Side-chain edits in a minibinder against nucleoid-associated protein B0D92_03420

The target was nucleoid-associated protein B0D92_03420 from Spirochaetota.

Target sequence: MIPEELMEKMQSLQSMMDNAQEKLKELRAEGRAGGDLVNVTINGAMETVSVKIDPIAVDPRDIQMLEELIAAAFTDAVTKMRTMLQGEFAQMAGGMGMPPLG

Starting binder sequence: SLKGNLTPAHRRFVRALARRLAEALKRKLGFTDEEAREIADEQAREVEAQEDEEGFMRAPLYLHDLVQKVAAAPQ

Predicted complex (target, then binder):
């Protein structure tokens, strides 16, 4: 195979691989802690999309409380994303005639 | 259950996706048999190598979408 032909095929494949990754980035899960005090959003690639903190949650005398709220909000977001990903996988597997994995 | 989500059925599913990828690579992008198999095997190994639970679920979804995109590629 001519090296230039192989390079072109690999570049085309790489573009498709990049586009396939973009579909996961469209998924969103919002995690919350303290009601609306801390809200975080992550995507299906587990990247952080946004963090919002209500100023009421910020007390310089108790930074540990804010740290705990942030950690809890991320835990909530990841849990919701896990559930969403499980649903997506089950739908895909069902469309291919495979039984659920568990 | 909670860990080790890669079951025999899941492995068969990943391998089915890899076979479909290899066929699509040959048919749509003109890769040789050997090239297509090596690419598809590498993708399957990456899916099977995921160690965290979220990555384990994302990788088969990625691979499925890749197969669809290659199969839909213009000539």
């Amino acid at each position: 195979m001519i090296p230039e032909e192989l390079m072109e095929k690999m570049q085309s494949l790489q573009s498709m691989m990049d586009n396939a990754q973009e579909k996961l980035k469209e998924l969103r899960a919002e995690g919350r802690a303290g009601g609306d005090l801390v809200n975080v959003t992550i995507n299906g690639a587990m990247e952080t999309v946004s963090v919002k903190i209500d100023p009421i949650a910020v007390d310089p005398r108790d930074i540990q409380m804010l740290e705990e709220l942030i950690a809890a909000a991320f835990t909530d977001a990841v849990t919701k994303m896990r559930t969403m990903l499980q649903g997506e996988f089950a739908q895909m597997a069902g469309g291919m005639g495979m039984p659920p994995l568990g | 259950s909670l860990k080790g989500n890669l079951t025999p059925a899941h492995r068969r599913f990943v391998r089915a996706l890899a076979r479909r990828l290899a066929e699509a690579l040959k048919r749509k992008l003109g890769f040789t048999d050997e090239e297509a198999r090596e690419i598809a095997d590498e993708q399957a190994r990456e899916v099977e190598a995921q160690e965290d639970e979220e990555g384990f679920m994302r990788a088969p979804l990625y691979l499925h979408d890749l197969v669809q995109k290659v199969a839909a590629a213009p000539q």

Every structure and every effect on binding described here came from computation, not experiment.

1. The first candidate made the edits Met57→Ile/Asp65→Tyr in helix 3 of the starting binder, the initial template. Met57 had touched target Leu85 and Gln86, while Asp65 had met Ala20 and formed a salt bridge with Lys23. With both edits in place, the binder was predicted to far outperform the template, and replaced it. Ile57 lay against target Leu85 and Phe89; Tyr65 spanned Ala20, Lys23 and Leu24 and hydrogen-bonded to Glu88. Added nonpolar packing probably outweighed the lost salt bridge, though neither edit could be credited alone.

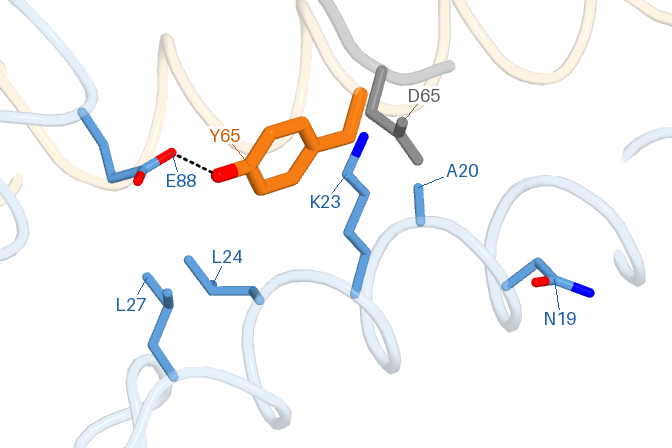
Asp65→Tyr, with the old side chain gray, the new one orange, and target residues including Ala20, Lys23, Leu24 and Glu88 blue. Here and below, any dashes link polar atoms that lie close in one sampled model; the text follows the consensus of the predictions, so the two can differ.

2. Arg58→Trp replaced a helix 3 residue that had rested on target Leu24 and Leu85. This form of the binder was expected to grip the target far less tightly, and Arg58 stayed. Tryptophan kept target Leu24 and hydrogen-bonded to the Gly44 backbone, but lost Leu85. A rigid ring may have fitted poorly where a flexible, charged chain had lain.

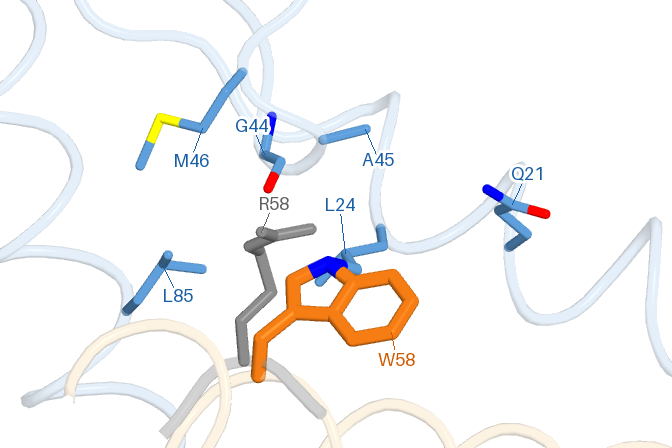
Arg58→Trp beside target Leu24, Gly44, Met46 and Leu85.

3. Phe13→Ile/Lys69→Ile altered helices 1 and 3. Phe13 had contacted target Phe89, Met92, Ala93, Met96 and Met98, and Lys69 had contacted Met16 and Asn19. Scoring the pair suggested better binding, and it became the template. Ile13 retained target Phe89, Met96 and Met98, while Ile69 and binder Leu66 both gained Ala20. A nonpolar residue at 69 plausibly suited this patch, although the edits were not separated.

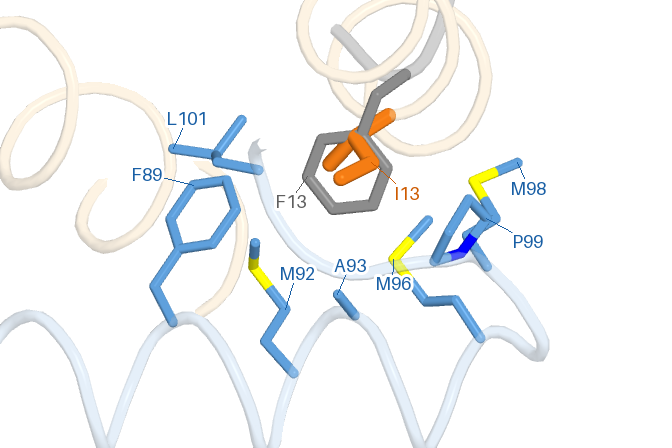
Phe13→Ile among target Phe89, Met92, Met96 and Met98.

4. Pro60→Phe/Leu61→Tyr changed helix 3 neighbours that had both touched target Phe89, with Leu61 also reaching Glu88. The variant's affinity was estimated to be far lower than that of the template, which was kept. Both rings reached target Met92, but Tyr61 left Phe89. Binder Ile13 also lost target Phe89, Leu17 lost Met96, and Tyr65 lost its bond to Glu88. Together, the rings probably crowded the surrounding packing.

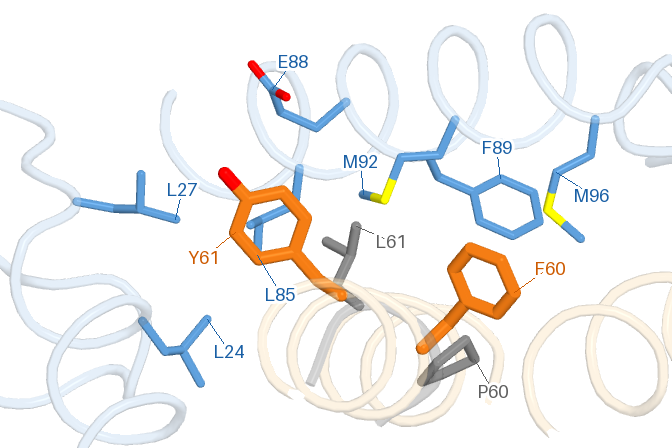
Pro60→Phe/Leu61→Tyr near target Leu85, Glu88, Phe89 and Met92.

5. Ala16→Gln/Phe56→Ile replaced a helix 1 contact with target Met98 and a helix 3 contact with target Leu101. With these edits, the binder roughly matched the template in prediction, and neither was carried forward. Gln16 added target Met96, whereas Ile56 made no lasting contact. Either both positions mattered little or their effects cancelled.

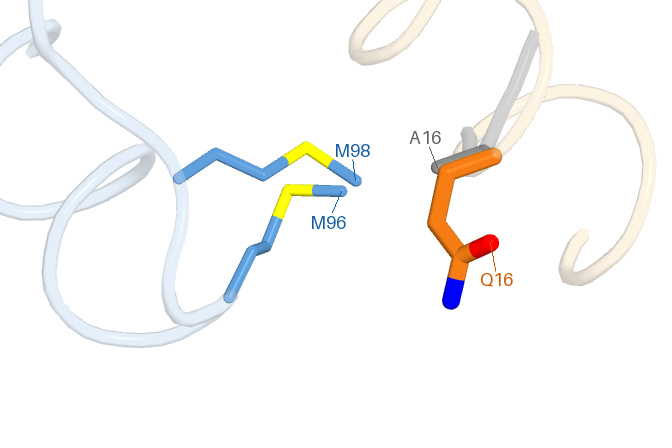
Ala16→Gln beside target Met96 and Met98.

6. Next came His10→Gln/Tyr65→Asn. His10, in helix 1, had touched target Phe89 and Leu101; Tyr65 had engaged Ala20, Lys23, Leu24 and Glu88. This form was predicted to hold the target less tightly and was set aside. Gln10 kept only target Leu101. Asn65 hydrogen-bonded to the target's Ala20 backbone but fell short of Leu24 and Glu88. Reduced nonpolar contact at either position could have accounted for the decline.

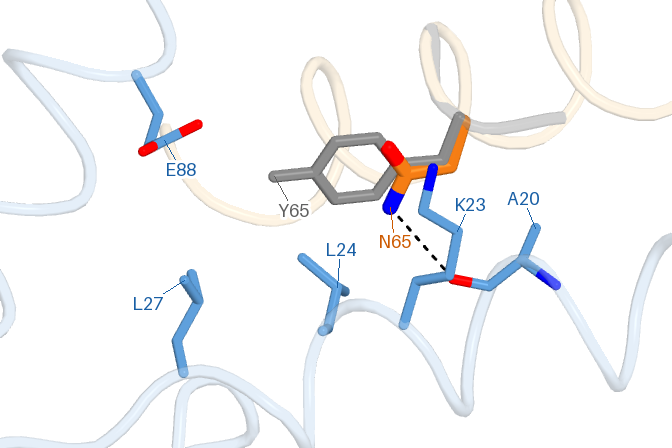
Tyr65→Asn facing target Ala20, Lys23, Leu24 and Glu88.

7. Phe31→Tyr/Ala73→Ile edited two loop residues, the former lying against target Lys9 and Met10, the latter against Met16. Scoring suggested much poorer binding, so the template stood. Tyr31 hydrogen-bonded to the target's Lys9 backbone but lost Met10, and binder Leu25 and Leu29 came away from target Leu13. Ile73 still met target Met16. The hydroxyl may have displaced the loop from a nonpolar patch, though bulk at 73 could also have contributed.

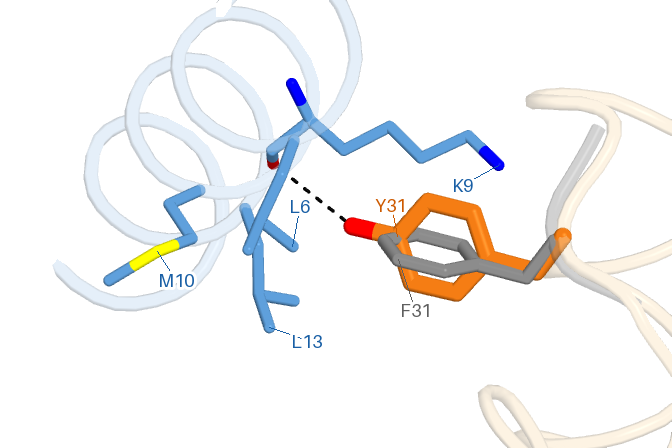
Phe31→Tyr with target Leu6, Lys9, Met10 and Leu13.

8. Ile69→Tyr enlarged a helix 3 residue that had covered target Met16, Asn19 and Ala20. The variant's estimated affinity was close to the template's, and Ile69 remained. Tyrosine covered the same residues, suggesting that this position had room for a ring but gained nothing from it.

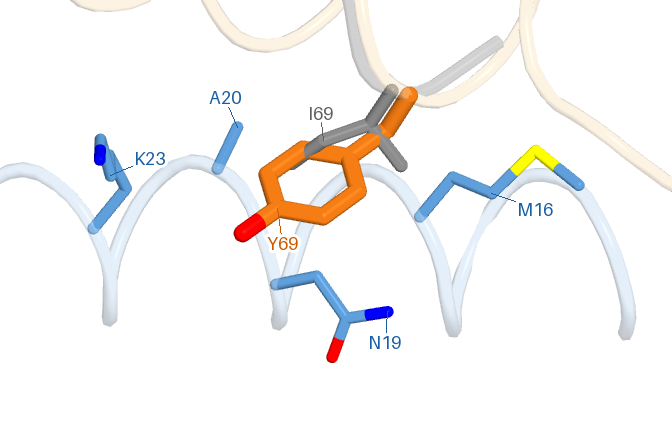
Ile69→Tyr alongside target Met16, Asn19, Ala20 and Lys23.

9. Val70→Phe enlarged the next residue, which had touched target Met16. With this edit in place, the binder was predicted to fall far short of the template, and valine stayed. Phe70 reached target Leu13 as well as Met16, but binder Ala73 lost its hold on Met16. The ring was probably too large for a space that valine already filled.

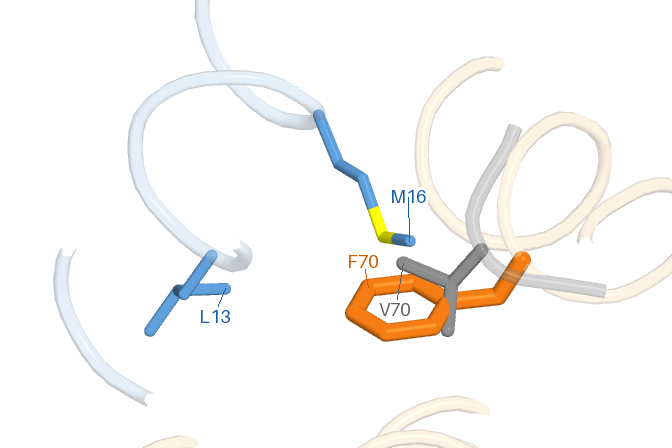
Val70→Phe beside target Leu13 and Met16.

10. Pro60→Ala changed a helix 3 residue resting on target Phe89. The alanine form was expected to grip the target more tightly and became the template. Ala60 kept that contact, while binder Phe56 gained target Phe89 and binder Phe31 gained target Leu13. Alanine supplies the backbone amide hydrogen that proline lacks, so it may have let the helix settle without the bulk of the earlier phenylalanine.

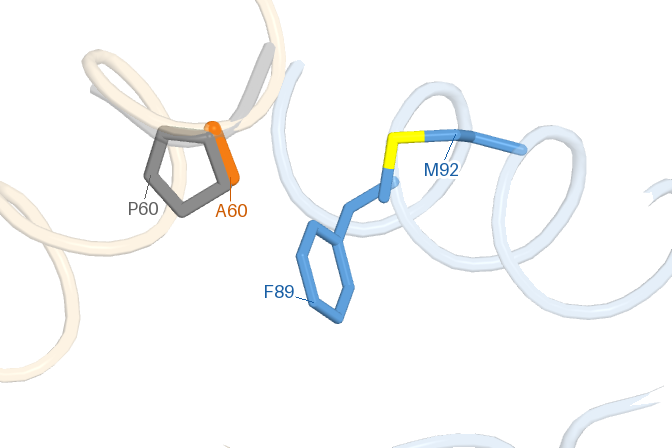
Pro60→Ala near target Phe89 and Met92.

11. Leu29→Tyr/Leu61→Lys replaced two leucines. Leu29, in helix 1, had touched target Leu13 and Met16; Leu61 had nestled among Leu85, Glu88, Phe89 and Met92. The variant's affinity was estimated to be far below the template's, and both leucines were retained. Lys61 formed a salt bridge with target Glu88 but gave up its nonpolar partners, and binder Tyr65 lost its hydrogen bond. Tyr29 shifted from target Leu13 to Ser12, and binder Leu25 and Phe31 also lost Leu13. The new charge pair apparently could not offset the disrupted packing at one or both sites.

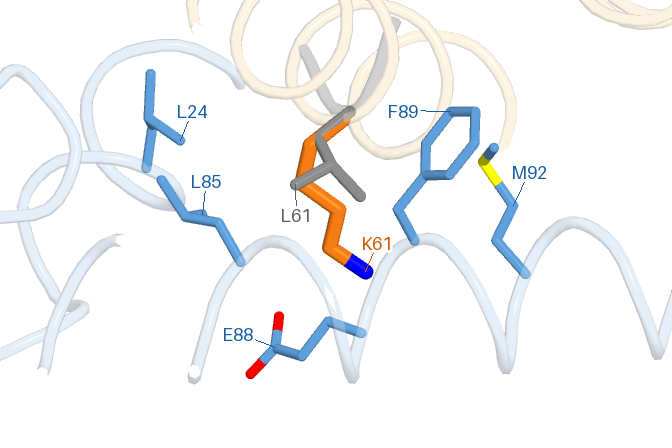
Leu61→Lys among target Leu85, Glu88, Phe89 and Met92.

12. Tyr62→Phe removed the hydroxyl from a helix 3 ring lying on target Ala20 and Gln21. So edited, the binder was predicted to perform about as well as the template, which was unchanged. Phe62 kept those partners and added target Met17, implying that the hydroxyl contributed little.

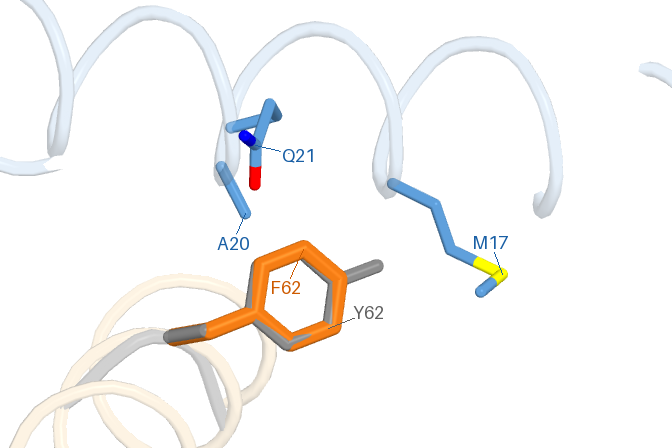
Tyr62→Phe facing target Met17, Ala20 and Gln21.

13. Phe56→Ala/Arg58→Leu shortened two helix 3 side chains. Phe56 had contacted target Phe89 and Leu101, and Arg58 by then lay against Met46. This form was modelled as gripping the target far less tightly and was dropped. Ala56 made no persistent contact, Leu58 moved to target Leu24 and Leu85, and binder Tyr65 lost its bond to target Glu88. Since isoleucine had been tolerated at 56 and tryptophan had not at 58, removing arginine was a plausible cause, though unproven.

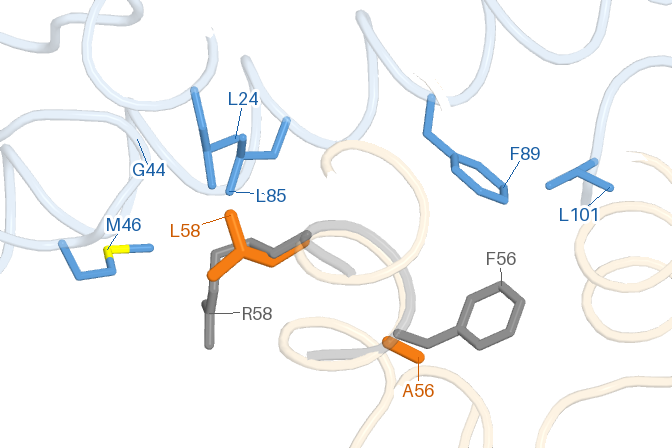
Phe56→Ala/Arg58→Leu with target Leu24, Met46, Leu85, Phe89 and Leu101.

14. Ile39→Val trimmed a helix 2 residue touching target Leu13. Scoring suggested essentially unchanged binding, and Ile39 was kept. Valine still reached target Leu13, although binder Leu29 no longer did. The smaller branched side chain apparently sufficed.

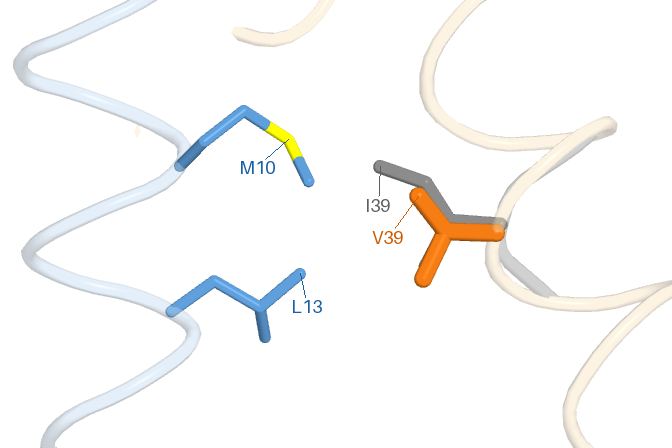
Ile39→Val beside target Met10 and Leu13.

15. Glu42→Lys/Tyr65→Leu reversed a helix 2 charge that had no regular target partner and replaced the ring bonded to target Glu88. The variant's affinity was estimated to be near the template's, and it was not adopted. Lys42 likewise found no partner. Leu65 lost the hydrogen bond but kept target Ala20, Lys23 and Leu24. Tyrosine and leucine both reached Leu24, unlike aspartate and asparagine, so packing probably mattered more here than the bond.

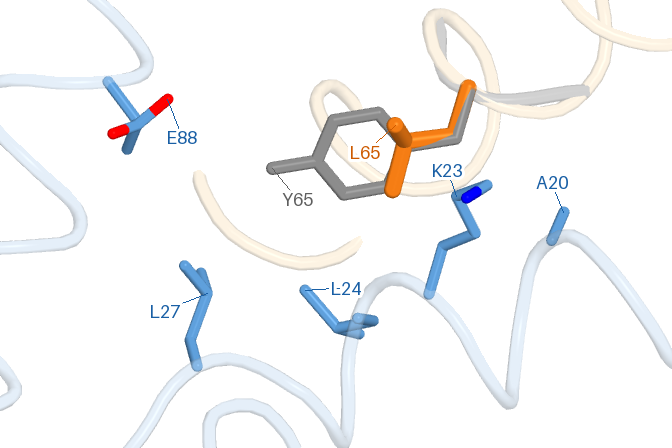
Tyr65→Leu near target Ala20, Lys23, Leu24 and Glu88.

16. Leu17→Ile/Ile57→Val altered a helix 1 contact with target Met92 and Met96 and a helix 3 contact with target Leu85 and Phe89. With the pair in place, the binder was predicted to roughly match the template, which stayed. Both new residues kept their predecessors' partners, suggesting tolerance for modest changes in aliphatic shape.

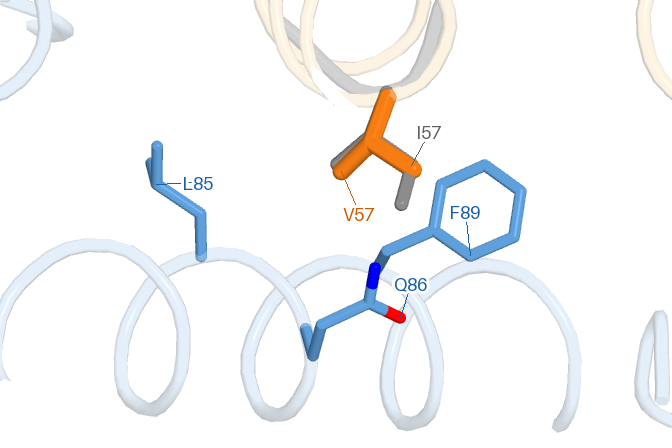
Ile57→Val alongside target Leu85, Gln86 and Phe89.

The best design was candidate 10, carrying Phe13→Ile/Met57→Ile/Pro60→Ala/Asp65→Tyr/Lys69→Ile. It was predicted to bind far better than the starting binder, with a confidently modelled interface.

Final sequence: SLKGNLTPAHRRIVRALARRLAEALKRKLGFTDEEAREIADEQAREVEAQEDEEGFIRAALYLHYLVQIVAAAPQ

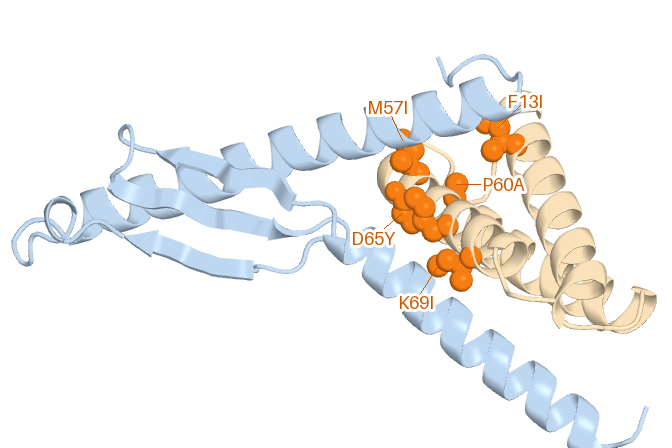
The final complex, with the target pale blue, the binder pale orange, and side chains that differ from the start as orange spheres.

The predictions favored a largely nonpolar interface carried by binder helix 3. Against target Leu85, Phe89 and Met92, they favored isoleucine or valine at binder position 57, alanine at 60 and leucine at 61, supported by Ile13 and Leu17 from helix 1. Along the target stretch from Met16 to Leu24, they favored an aromatic ring at binder position 62, tyrosine or leucine at 65, isoleucine or tyrosine at 69, and a compact valine at 70. They also favored keeping binder Arg58, along with Leu29 and Phe31 around target Leu13. The clearest things to avoid were large rings at binder positions 58 and 70 and proline at 60. Paired edits argued, less directly, against rings at both 60 and 61, a charge at 61, short polar residues at 65, and tyrosine at 29 or 31.